The starting design is a helical minibinder of 64 residues, and its target is a bacterial phosphoribosylpyrophosphate synthetase, possibly just one domain of it.

Target sequence: MELHAYQTVADAVRDLEKRGFTANFEMIDKKFQAAGSGRTFMSGDLKIVEHYRFEGASDPEELAVVYAIQAVDGTRGNLVDAYGAYANPDLSAFLKDVPISEP

Starting binder sequence: SSEIKRRIFKLFRSIARSFDIDPELLDAAESKLESVSGDDVRAAWSVFRSFLSLVLREFRRRQQ

Modelled complex:
């Protein structure tokens, strides 16, 4: 079981990159895809294997979440989204159908 | 600017500091974000994700 704690979004993304989560996932036009390649994924192709919430008690602008995601084709990547009221609603709906497989 | 753009500007700077990003790359990304409407949450996050993609690609390149 790997346990990680990160102080910032940047630290989380940097460590995830170093640990092989090198794809950058994004939701564009209701398609979940790896940036750069444009490879698209359905929610059934994916699982969330880690997530980290950043709740800046003194700065609410730092309410973000970082996901580590693994796809059935072996792709591993990260996804950064806003937490709470500014979350992307298309992404939130998509992620409801993505299994969580965190240790 | 809007609340979401302000948050994303902070993320840009945090990312740039952590990855030791060329100041000119950061300036270009911030200029692009500045042009986004403060009400267009999707566009603002799209700009951020594009920036992050470039940063991580450059970071991997430097590690060779």
């Amino acid at each position: 079981m790997e346990l990680h704690a990160y102080q910032t979004v940047a630290d989380a993304v940097r460590d995830l990159e170093k640990r092989g989560f090198t794809a950058n996932f994004e939701m564009i036009d209701k398609k979940f895809q790896a940036a750069g390649s444009g490879r698209t994924f359905m929610s059934g192709d994916l699982k969330i294997v880690e997530h980290y919430r950043f709740e800046g008690a003194s700065d609410p602008e730092e309410l973000a979440v970082v996901y580590a995601i693994q796809a059935v084709d072996g792709t591993r990547g990260n996804l950064v989204d806003a937490y709470g009221a500014y979350a992307n609603p298309d992404l939130s709906a998509f992620l409801k159908d993505v299994p969580i497989s965190e240790p | 600017s809007s609340e979401i753009k302000r948050r994303i500007f902070k993320l840009f700077r945090s990312i740039a500091r952590s990855f030791d990003i060329d100041p000119e790359l950061l300036d270009a990304a911030e200029s692009k974000l500045e042009s986004v409407s403060g009400d267009d949450v999707r566009a603002a996050w799209s700009v951020f994700r594009s920036f992050l993609s470039l940063v991580l690609r450059e970071f991997r390149r430097r590690q060779q």

All structures and binding outcomes here are computed predictions, not measurements.

The binder presents its first and third helices to the target. On helix 1, E3 and I4 lie against target Y86, while L11, I15 and F19 follow a target helix past V9, A10 and R14. On helix 3, W45 and F48 cover the target strand around V80, and L52 and L56 meet target V13. Binder R42, R49 and R60 form salt bridges with target D90, D81 and E17, respectively. Each variant is built on the current lead, the best design so far, and compared with it.

We begin with I4M and R49M together. Binder I4 rests on target Y86, while binder R49 lies along target E26, hydrogen-bonds to the V80 backbone and pairs with D81. In summary, the prediction is a neutral change, and the starting design remains the lead. The variant cannot be placed reliably on the target, so its contacts are unknown. The salt bridge may be dispensable, although one substitution could mask the other.

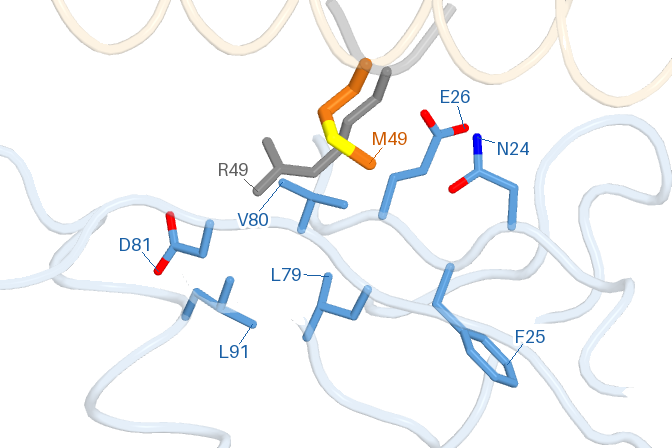
R49M near target E26, V80 and D81, with the old side chain in gray, the new one in orange and target residues in blue. Each close-up shows one of several predicted models, with close polar atoms joined by dashes; a bond that most other predictions lack is treated as absent in the text.

L52H changes a binder leucine that touches target V13. When you put it into the binder, predicted affinity falls. No dependable pose emerges, but a polar imidazole is plausibly a poor partner for valine.

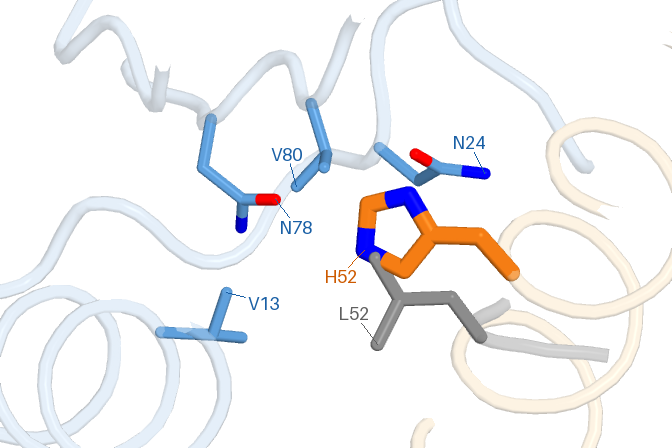
L52H with target V13, N24, N78 and V80.

L11V shortens the binder side chain that meets target V9. In this variant, modelled recognition of the target is poorer. Its placement is uncertain; valine may lack the reach, and it also suits helices less well than leucine.

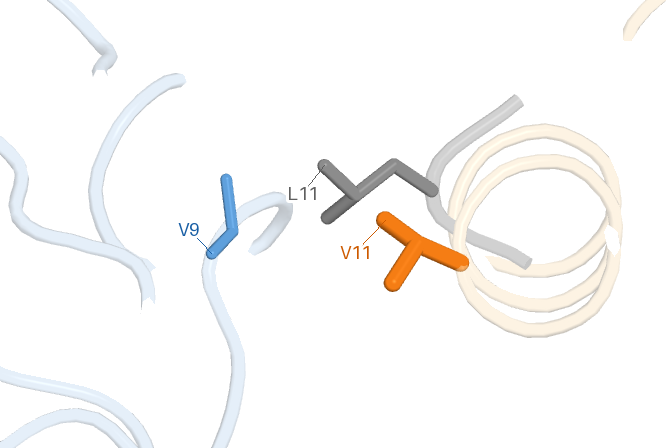
L11V beside target V9.

R6Y replaces a binder arginine that has no persistent target contact. Binding-wise, the variant is predicted to be essentially unchanged, and it is not kept. The tyrosine finds no lasting partner either, which probably explains the indifference. Elsewhere, binder V41 reaches target Y86, and binder E3 comes near the like-charged target D59.

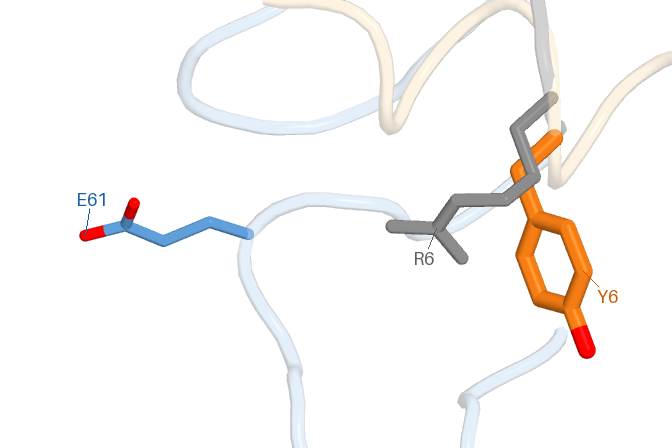
R6Y near target E61.

S53F enlarges a binder serine that only grazes target N24 and A35. Predicted binding rises, and this variant becomes the current lead. The ring settles against target N24, E26 and A35, apparently filling space that serine leaves open. Binder V41 gains contact with target Y86, binder L52 takes over from F48 at target V80, and binder R49 leaves target E26.

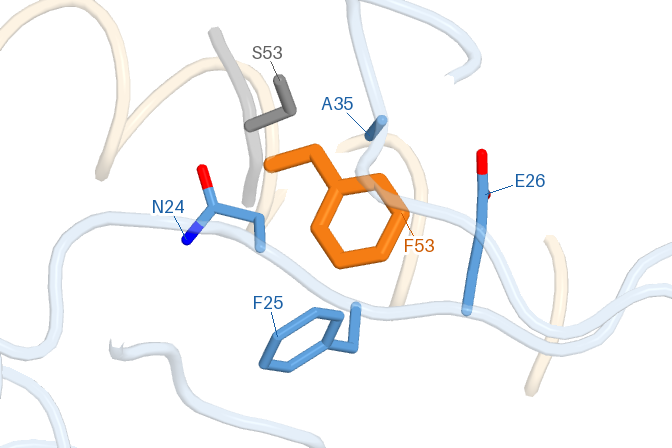
S53F with target N24, F25, E26 and A35.

K10S shortens a binder lysine that lies against target E61. The predicted result is a large setback. There is no trustworthy pose to inspect, but serine gives up both length and positive charge beside an acidic loop, and either could matter.

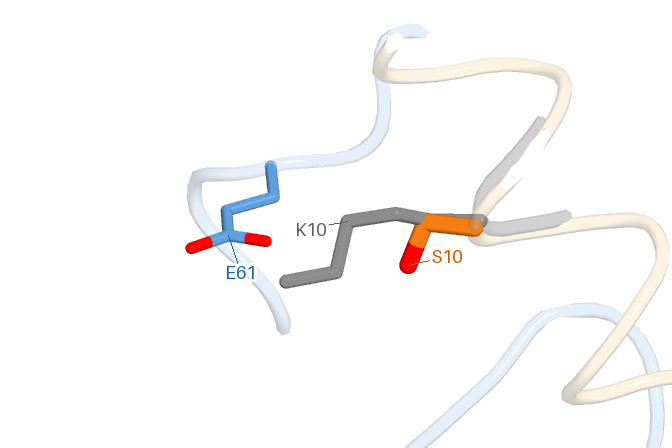
K10S near target E61, overlaid on the lead's pose.

F53N exchanges the binder ring at target N24, E26 and A35 for a small amide. With it in the binder, expected affinity falls. The binding mode is unresolved, yet serine and asparagine both trail phenylalanine, suggesting that this site rewards a broad nonpolar surface.

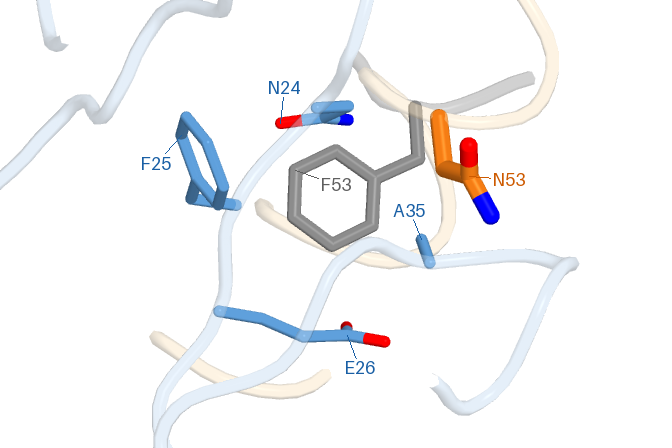
F53N with target N24, F25, E26 and A35.

R6L and F19I come as a pair. In the current lead, binder R6 forms a salt bridge with target E61, and binder F19 covers target V13 and R14. Modelled recognition of the target is much poorer, with no reliable pose. Losing either the charge pair or the ring could be responsible. The earlier tolerance of R6Y does not settle this, because that design had no steady salt bridge there to lose.

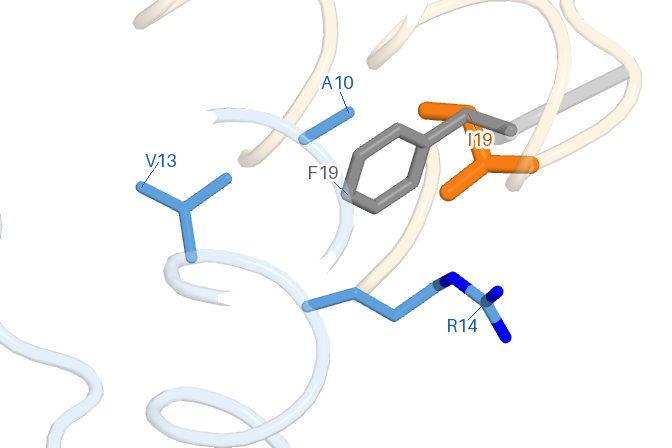
F19I near target A10, V13 and R14, overlaid on the lead's pose.

F19Y adds just a hydroxyl to the binder ring at target V13 and R14. Binding-wise, the variant is predicted to be severely impaired. Its position on the target is uncertain, but the hydroxyl may crowd the site or be buried without a hydrogen-bond partner. Aromatic character alone appears insufficient.

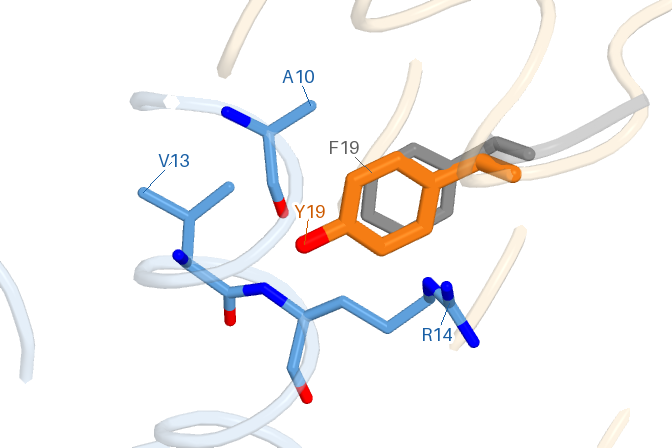
F19Y near target A10, V13 and R14, overlaid on the lead's pose.

L11N alters the binder leucine that now touches both target V9 and E62. Computed binding drops sharply, and no clear pose results. Asparagine is about the size of leucine but polar, whereas valine was nonpolar but short. Together they suggest that this position needs both reach and hydrophobicity.

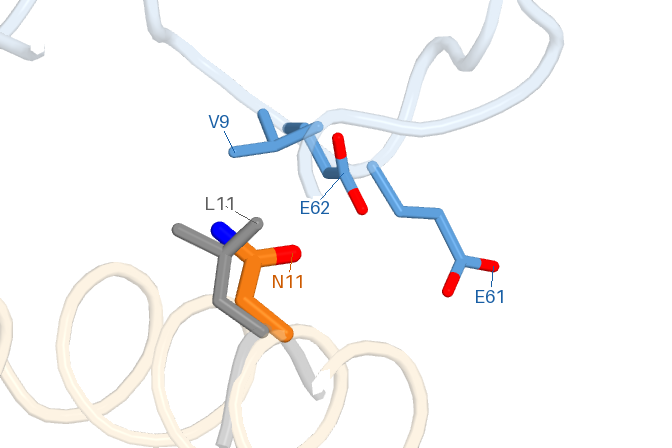
L11N near target V9, E61 and E62, overlaid on the lead's pose.

Next come I15F and R49Q. Binder I15 touches target A10, and binder R49 by now only brushes target V80 and D81. In summary, the prediction is a large improvement, and both substitutions enter the current lead. F15 spans target V9, A10 and V13, while Q49 sits loosely near target N24, F25, E26 and V80. Binder S18 picks up target A10 and a hydrogen bond to D11, binder F48 regains target V80, and binder F53 loses target N24 and E26. Wider coverage of the nonpolar helix face is an attractive explanation, but this pair alone cannot apportion the credit.

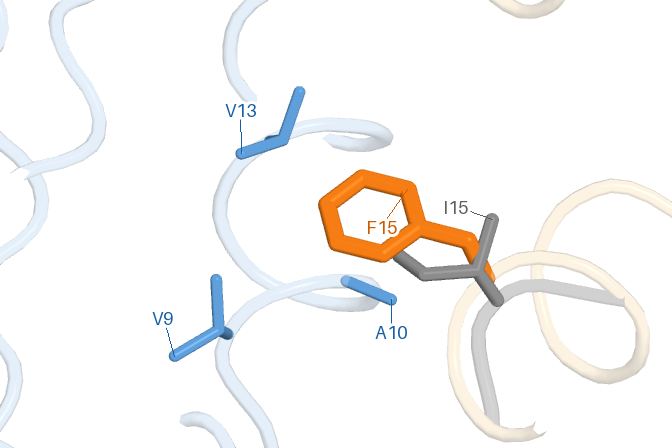
I15F with target V9, A10 and V13.

F15I restores isoleucine in place of the binder ring across target V9, A10 and V13, leaving Q49 in place. When you make this substitution, predicted affinity falls steeply. Isoleucine reaches only target A10. Binder S18 trades target A10 and D11 for a hydrogen bond to R14, binder L52 loses target N24, and binder R42 gains target P89 and D90. This reversal isolates F15 as a major contributor, probably because it covers more of the hydrophobic patch.

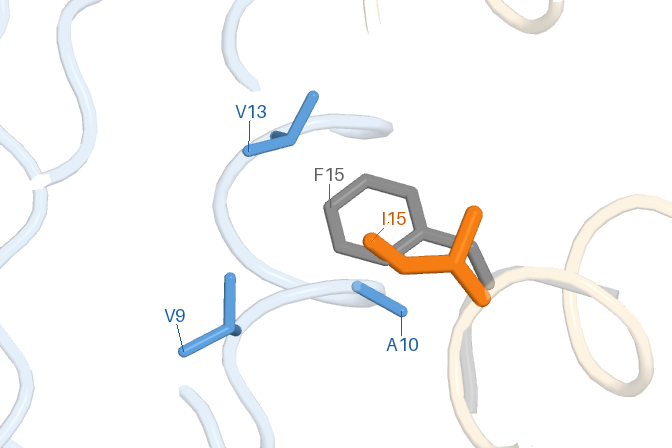
F15I with target V9, A10 and V13.

L56Y changes a binder leucine nestled among target V13, E17 and N24. Predicted recognition of the target is far poorer. The variant cannot be positioned with confidence; a long, rigid phenol may not fit the space that leucine occupies. Added bulk is evidently no general remedy.

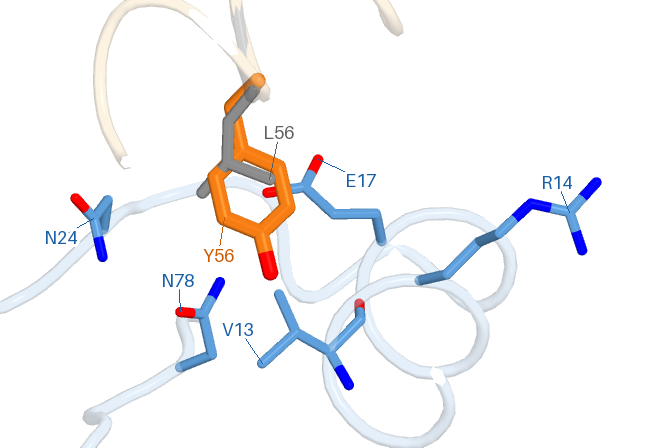
L56Y near target V13, R14, E17, N24 and N78, overlaid on the lead's pose.

I4S and R7M both affect the start of helix 1, where binder I4 meets target Y86 and binder R7 lies against target E62. Binding-wise, the variant is expected to be heavily impaired, and its pose is unresolved. Serine offers the tyrosine little nonpolar surface, and methionine removes a positive charge beside acidic residues. Either or both could account for the loss.

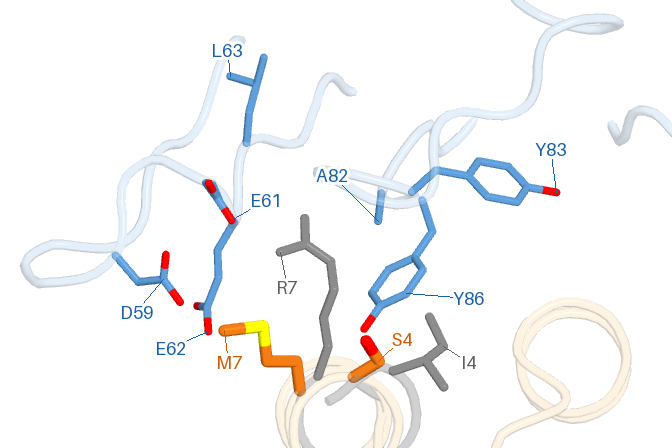
I4S and R7M near target D59, E61, E62, L63 and Y86, overlaid on the lead's pose.

Q49N removes a methylene from the binder glutamine that skims target N24, F25, E26 and V80. Predicted binding drops. Asparagine rests against target E26, and binder L52 loses target V80, although binder R42 gains a salt bridge to target D90 and binder W45 a hydrogen bond to the target Y86 backbone. The shorter amide may fit the strands less well, but these mixed changes give no clear explanation.

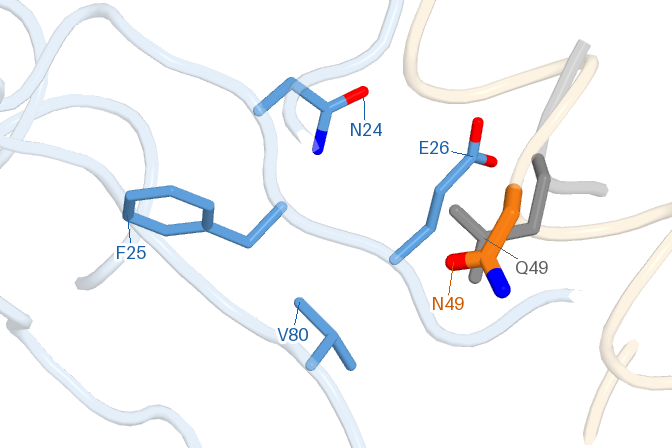
Q49N with target N24, F25, E26 and V80.

S18V replaces a binder serine that touches target A10, hydrogen-bonds to D11 and, through its backbone, bonds to R14. The predicted result is an improvement, making this the current lead. Valine lies against target A10, D11 and R14, so added nonpolar contact seems to outweigh the lost hydrogen bonding. Binder K10 also regains target E61, and binder E3 moves away from target D59, which may ease repulsion.

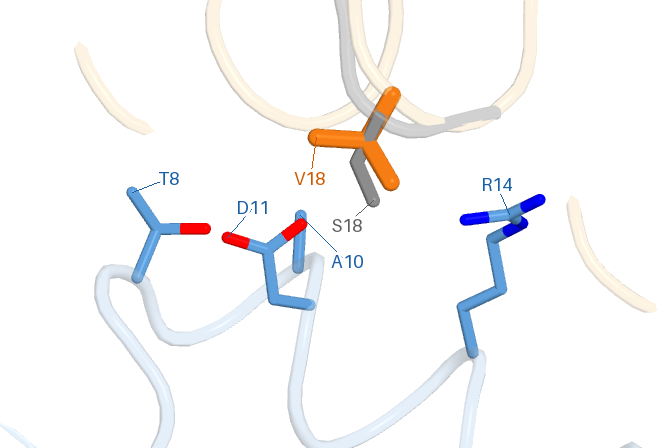
S18V with target T8, A10, D11 and R14.

Q49N is now tried on this lead, where binder Q49 hydrogen-bonds to the backbone of target V80. With asparagine in the binder, computed affinity falls. The side chain again rests on target E26, probably too short to keep the backbone bond. Farther away, binder S1, R7 and K10 lose their contacts with target Y86, L63 and E61, respectively. Glutamine is thus preferred to asparagine in both backgrounds.

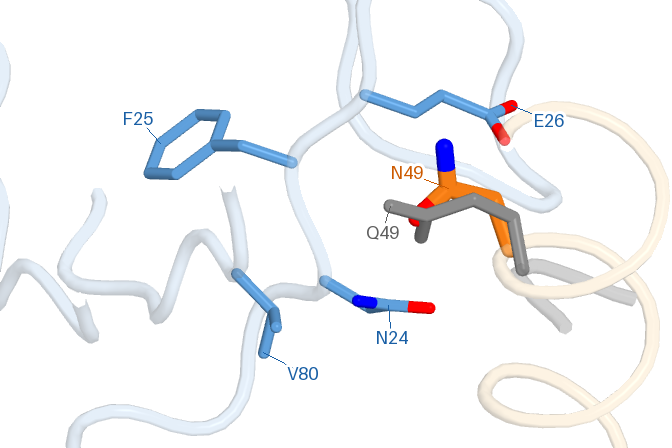
Q49N in the V18 design, with target N24, F25, E26 and V80.

The best design overall carries I15F, S18V, R49Q and S53F. It is predicted to bind far better than the starting design, and its interface is modelled with confidence.

Final binder sequence: SSEIKRRIFKLFRSFARVFDIDPELLDAAESKLESVSGDDVRAAWSVFQSFLFLVLREFRRRQQ

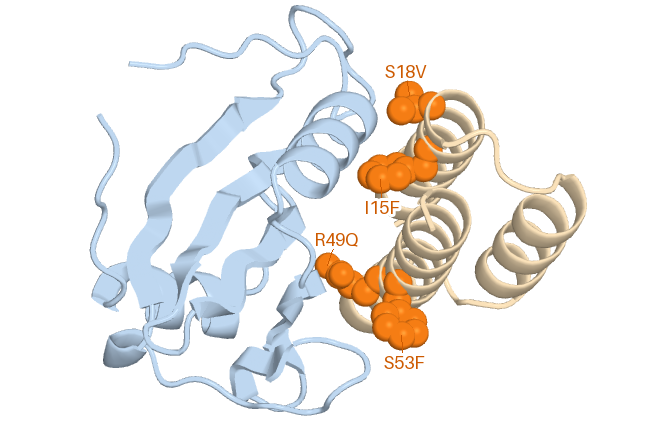
The whole final complex, with the target in pale blue, the binder in pale orange and side chains that differ from the start as orange spheres.

What does this target want from a binder? Above all, the predictions favor well-fitted nonpolar coverage of the target helix bearing V9, A10, V13 and R14, with leucine at binder position 11, phenylalanine at 15 and 19, and valine at 18. On helix 3 they favor leucine at 52 and 56, phenylalanine at 53, which ends up against target A35 and G36, and glutamine over asparagine at 49, within reach of the target V80 backbone. Binder W45, F48, F59 and R60 also carry the modelled interface, though none was varied.

Near the acidic target loop at E61 and E62, the predictions favor lysine at binder position 10. Keeping binder R6, R7 and a nonpolar residue at 4 is prudent, but that evidence comes from paired substitutions. They disfavor smaller or polar replacements at 11 and 53, serine at 10, isoleucine at 15, histidine at 52, and tyrosine at 19 or 56.